The starting design was an 84-residue minibinder, modelled with its second and third helices and the loop between them lying against a CsbD-like domain-containing protein from Exiguobacterium.

Target sequence: MKDGLNKKVDGLIDKAAGKAKEAVGKATDNQSLKREGQKDQVKGTAKEKTGQAQQNLESLKDERR

Starting design: GDEDEEEDDDDDLEDLKAEIQLEVILNLLDNKPEYFSNERDIRAVAAIVAELERKAKGNPRAKRLVRKIRSKIAKKRRKIRSKS

Predicted starting complex, target first:
């Protein structure tokens, strides 16, 4: 199992969860929940980018060997 | 194009995202009931759930989550209305 793919999927999950928190926070005027959702989205995006880079590196290493 | 298999992958991701978001909302209703203490907040959450149900495209897990959320919302609405 490739670690880059797992990291990318984790990022997508975090982003989706963060979007739900932000949406509810905005709708209920809950600034703490809104900001928590925004933080989760940033974290998820960073994981997604990291996982894509790892996936690219994993593919490159496999081909070279 | 006659090769639209990528749209099937997009549908799966959108379905998964909706399922995750519904689970988050259910968790908030269970653990943070004070966030949903008035009719306005309950109505806003109900609208979000309806949108997510549409995006889930009949996913059985999402349907279960929607039913649980709507049941909890209905109980809260009845309590709010009975206290007026």

The target offered a largely helical surface rich in alanine. From the binder's second helix, K17, I20, Q21, V24, I25 and L28 covered target I13, A16, A17, A20, K21, V24 and L33. Binder loop residues Y35 and F36 met target V24, T28, N30 and L33, while D41, A44 and I48 of the third helix met target T28, A27, A23 and V24. All structures and shifts in binding described here were predicted by computer, not measured. Residues belong to the binder unless marked as the target's.

The first variant carried K17E, I25Q, Y35I and D41P, and ranked far lower than the start. It could not be placed reliably on the target, so its contacts were unknown. Possible costs included removing the ring that lay against target N30 and L33 and putting proline, which lacks a backbone hydrogen-bond donor, into the third helix.

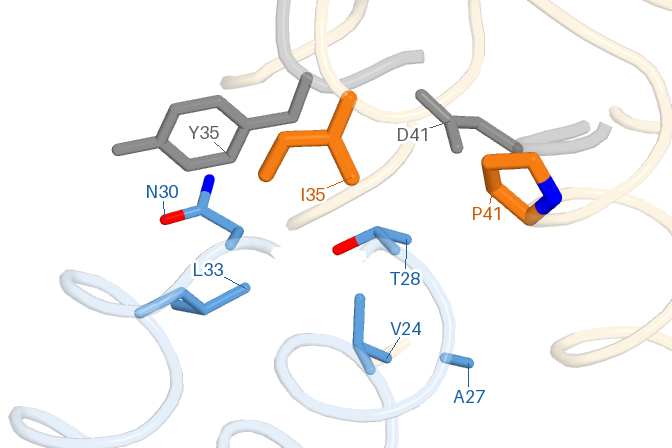
Y35I and D41P are shown near target V24, A27, T28, N30 and L33, with old side chains gray, new ones orange and target residues blue. Throughout, dashed lines are the polar contacts of just the one model drawn; the description keeps to bonds found in a majority of the models.

V24I, Y35T and D41I together gave a large predicted loss, again with no dependable binding geometry. V24 had fitted against target A17, A20 and K21, where an extra carbon may have been hard to accommodate, though the changes beside target L33 and T28 could equally have been responsible.

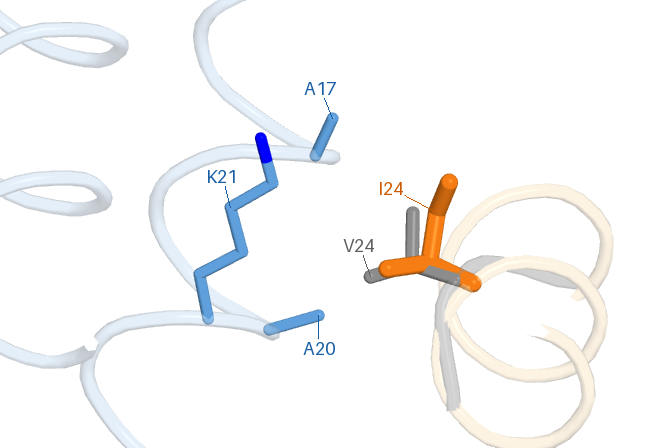
V24I is shown with target A17, A20 and K21, the variant laid onto the earlier design's pose.

A variant with L13A, I20L, L28V and A44S was predicted to bind much worse. Its position on the target was uncertain. The changes reshaped I20 over target I13, A16 and A17, shortened the side chains facing target L12 and L33, and put a hydroxyl by target A27, perhaps loosening the nonpolar fit in several places.

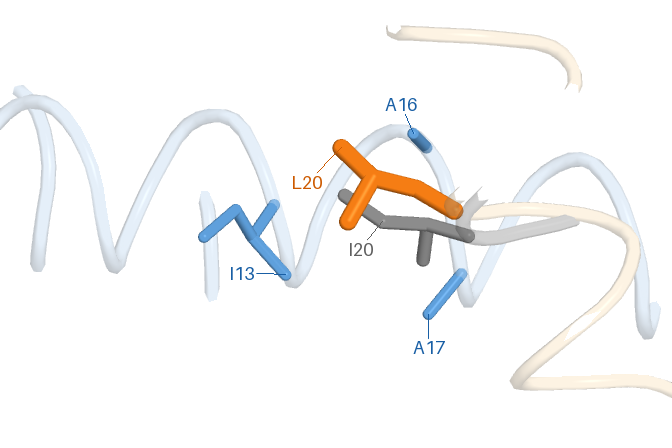
I20L is shown with target I13, A16 and A17.

Combining L13V, Q21M and I25N was expected to hurt badly, and no trustworthy complex emerged. Q21 had hydrogen-bonded to the backbone of target A16 while resting on that residue and target A20. Methionine has similar reach but no amide to make that bond, and asparagine at 25 offered target V24 less nonpolar surface.

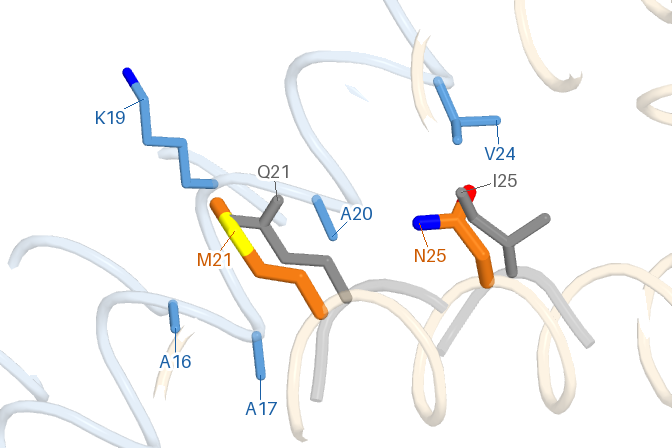
Q21M and I25N are shown with target A16, A17, K19, A20 and V24.

D2P, V24T, K32R and K79A brought a predicted gain, making this variant the best design so far. Threonine, nearly the same shape as valine, kept the contacts with target A17, A20 and K21. R32 formed a salt bridge with target E36, where lysine had found no steady partner, while positions 2 and 79 made no lasting contact. The bridge was a plausible contributor, but no change was tested alone.

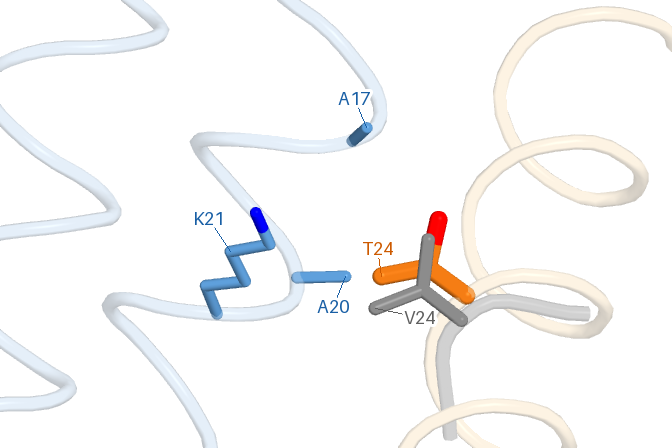
V24T is shown with target A17, A20 and K21.

On that new background, Q21L, F36Y, A44Q and I48P were predicted to destabilize the complex greatly. The binding mode was unresolved. Leucine could not supply the bond to target A16, glutamine added bulk by target A27, and a helix-disrupting proline replaced the isoleucine covering target A23 and V24.

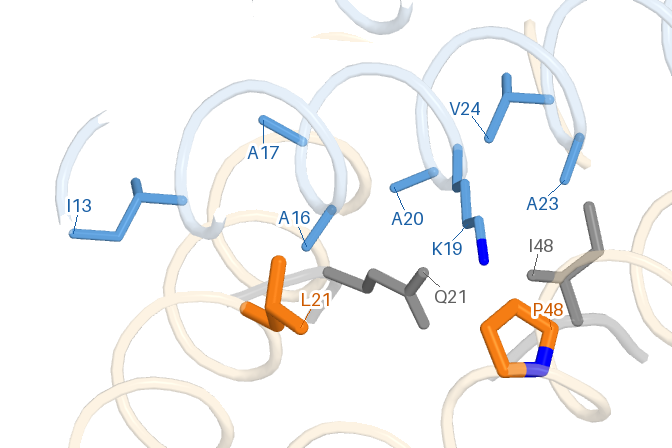
Q21L and I48P are shown with target I13, A16, A17, K19, A20, A23 and V24.

The set Q21D, T24F, Y35S and D41Y also ranked far lower, without a credible placement. Aspartate is shorter than glutamine and ordinarily cannot donate a hydrogen bond. Phenylalanine may have crowded target A17 and A20, while serine left little to cover target L33.

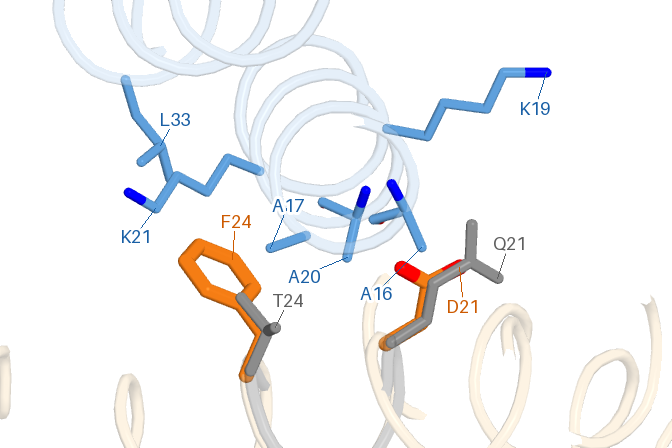
T24F and Q21D are shown with target A16, A17, K19, A20, K21 and L33, the variant laid onto the earlier design's pose.

With L28F, R32Y, D41S and I48Y came another large predicted loss. F28 reached target K21 and V24 as well as L33, S41 hydrogen-bonded to the backbone of target A27, and Y35 and F36 picked up target T28. However, the bridge to target E36 vanished, Y48 kept only target A23, I25 lost target V24, and T24 lost target A17 and K21. The larger rings may have made their own contacts at the expense of their neighbours' fit.

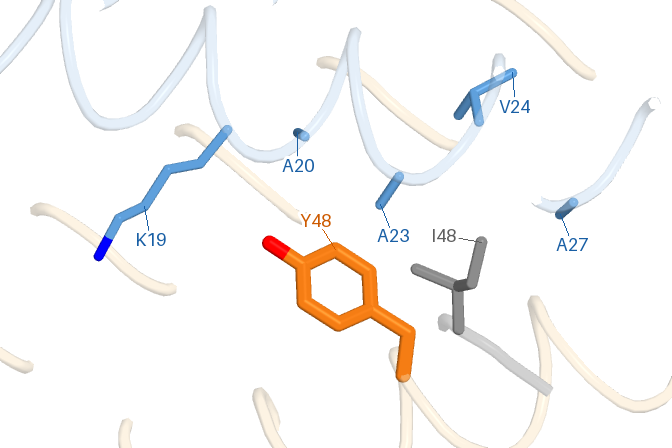
I48Y is shown with target K19, A20, A23, V24 and A27.

The variant bearing Q21M, T24W and F36L was predicted to bind worse. M21 lay against target A16, K19 and A20 but lacked the backbone hydrogen bond. W24 exchanged target A17 for target V24, and L36 only grazed target T28. I25, L28 and Y35 lost target V24, L33 and N30 respectively, suggesting that tryptophan's bulk may have displaced the surrounding interface.

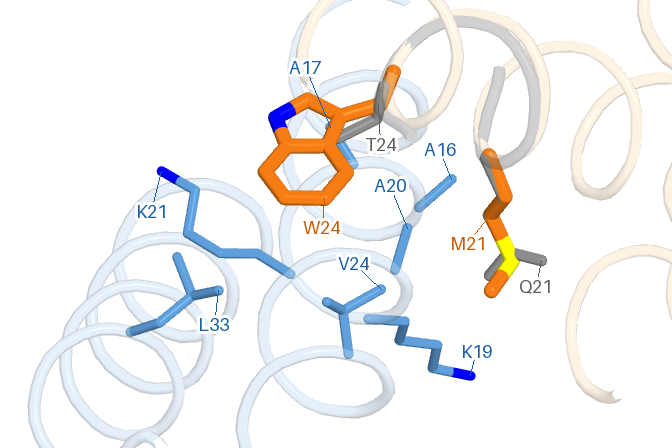
T24W and Q21M are shown with target A16, A17, K19, A20, K21, V24 and L33.

L13I, L16R, I25E and D41P were expected to hurt severely. No reliable arrangement was found. L13 and L16 had only brushed target L12, so likelier liabilities were the charge introduced beside nonpolar target V24 and the proline in the third helix.

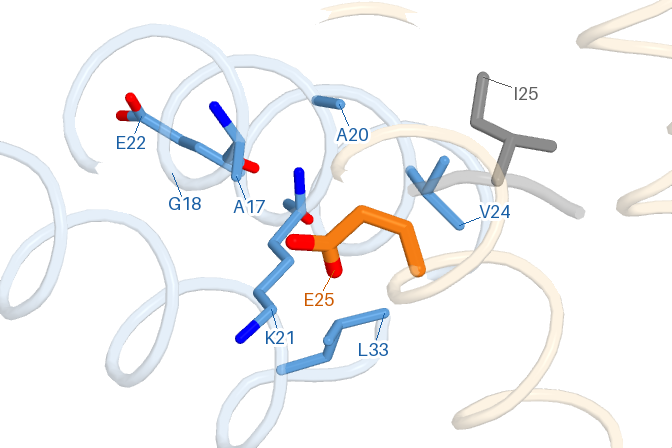
I25E is shown with target A17, G18, A20, K21, E22, V24 and L33, the variant laid onto the earlier design's pose.

Next came D8N, A44G and S84Q, which ranked higher and were carried forward. Positions 8 and 84 had no steady contact with the target. Glycine at 44 kept only a faint contact with target A27, while F36 regained target T28. Removing a methyl group may have let the surfaces settle differently, but the contacts did not clearly explain the gain.

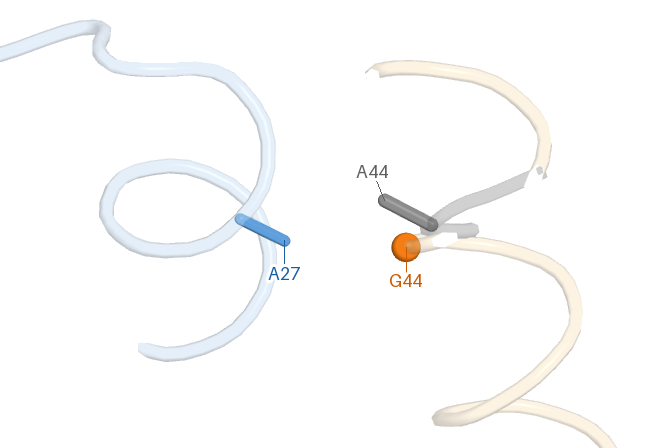
A44G is shown with target A27.

K17R, L28I, F36M and R40K left predicted binding about the same and were not kept. R17 only skimmed target A16, I28 held target L33 while trading target V24 for K21, and M36 lost steady contact altogether. K40 preserved a salt bridge that R40 had been making with target D29, suggesting that either positive side chain could serve there.

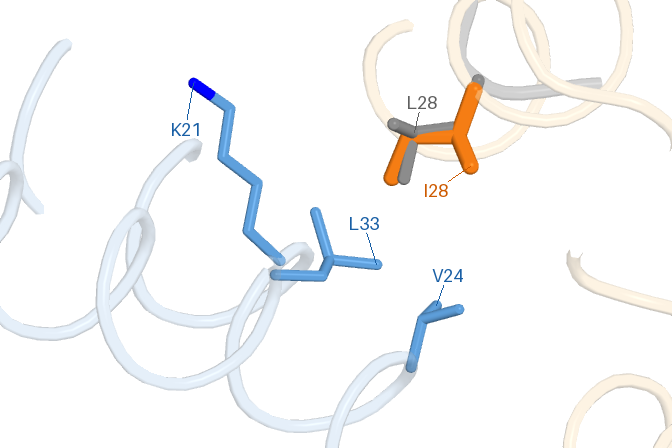
L28I is shown with target K21, V24 and L33.

The combination K17I, I20K, I25T and D41H was predicted to stabilize the complex and became the best design so far. I17 stayed on target A16, and K20 kept target I13 and A17, presumably through its hydrocarbon stem, while losing target A16. T25 touched target A20 and V24 only lightly, and T24 lost target A17 and K21. H41 retained contact with target T28 and added a hydrogen bond to its backbone. That bond may have offset the thinner packing, although its contribution was not isolated.

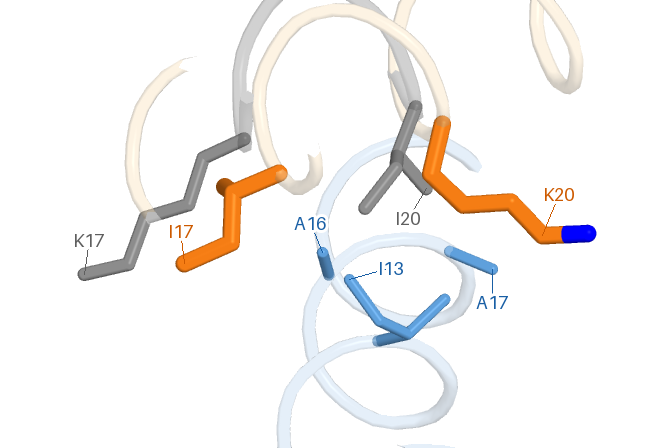
I20K and K17I are shown with target I13, A16 and A17.

Introducing L28I, Y35F, H41F and I48T produced a large predicted loss and no well-defined complex. Phenylalanine at 41 could not hydrogen-bond to target T28, Y35 lost its hydroxyl near target N30, and threonine offered target A23 and V24 a smaller, more polar surface. L28I had appeared in a neutral variant, which made it a less obvious suspect.

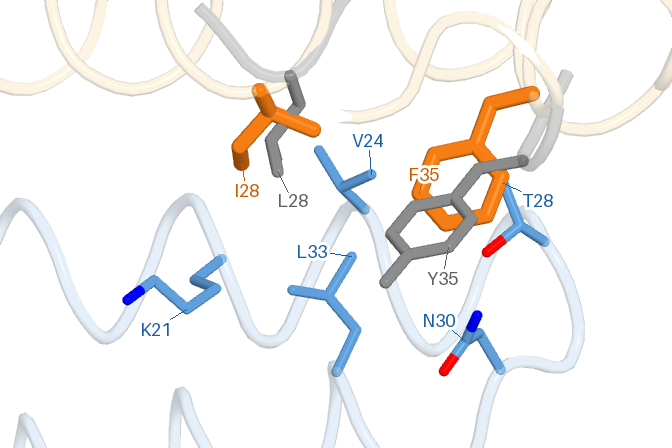
Y35F and L28I are shown with target K21, V24, T28, N30 and L33.

A variant containing E6D, L28R, G44E and I48E ranked far lower. Its docking was uncertain. Position 6 had been away from the interface, but the other changes put charges where the binder had faced target A23, V24, A27 and L33. Burying a charge against such nonpolar side chains is generally costly.

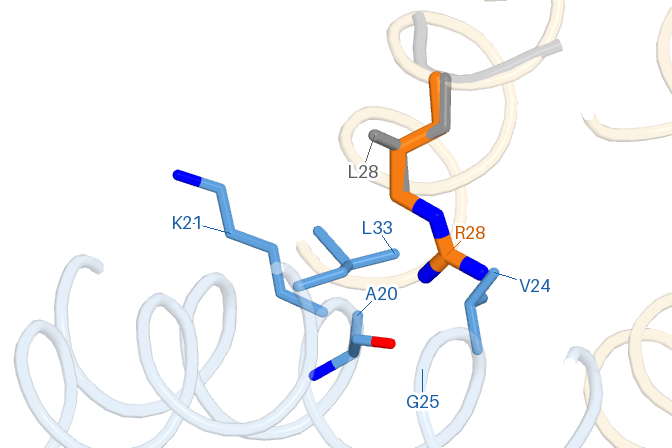
L28R is shown with target A20, K21, V24, G25 and L33, the variant laid onto the earlier design's pose.

E6Y, Y35S, H41R and I48L were predicted to bind worse and were not adopted. Y6 made no steady contact, R41 kept the backbone bond to target T28, and L48 still covered target A23 and V24. S35 hydrogen-bonded to target N30 but gave up the ring's packing against that residue and target L33. The loss came even though R32's bridge to target E36, which had lapsed, reappeared, so the missing ring was a plausible cause.

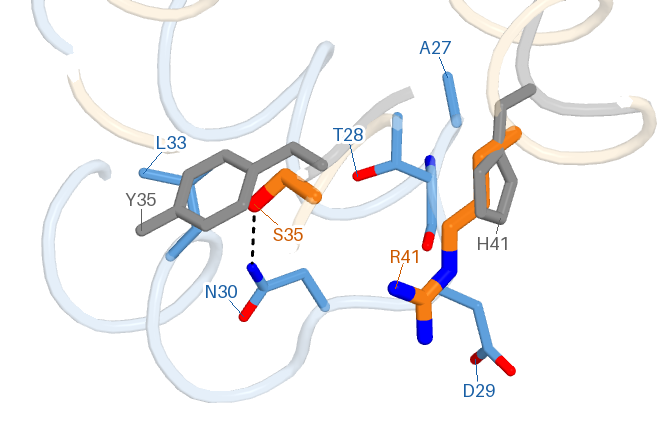
H41R and Y35S are shown with target A27, T28, D29, N30 and L33.

The best design overall carried D2P, D8N, K17I, I20K, V24T, I25T, K32R, D41H, A44G, K79A and S84Q. It was predicted to bind far better than the start, with a confidently modelled interface.

Final design: GPEDEEENDDDDLEDLIAEKQLETTLNLLDNRPEYFSNERHIRGVAAIVAELERKAKGNPRAKRLVRKIRSKIAKKRRAIRSKQ

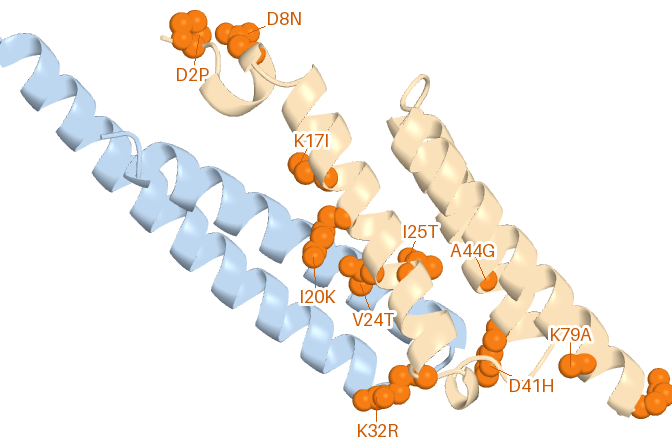
The whole final complex is shown with the target pale blue, the binder pale orange and side chains that differ from the start as orange spheres.

For this target, the predictions favored a close nonpolar fit supported by hydrogen bonds to the target's backbone. On the second helix, that meant hydrocarbon surface from L13, I17 and the stem of K20 against target L12, A16, I13 and A17, the amide of Q21 bonded to target A16, and a compact residue such as threonine at 24 over target A20. Target A23, V24 and L33 were best served by the medium-sized aliphatic side chains of L28 and I48, together with Y35 and F36 in the loop, although F36 was replaced in a neutral variant. On the third helix, the favored residues were a positive side chain at 40 for target D29, histidine at 41 for target T28, and glycine or alanine at 44 by target A27. The bridge from R32 to target E36 was absent from the final interface.

Because changes always came in groups, these preferences remain inferences. Every variant that replaced Q21, Y35 or I48 ranked lower. The predictions also argued against large rings at 24, anything bigger than alanine at 44, proline in the third helix, and charges at 25, 28 or 48 facing the target's nonpolar patch.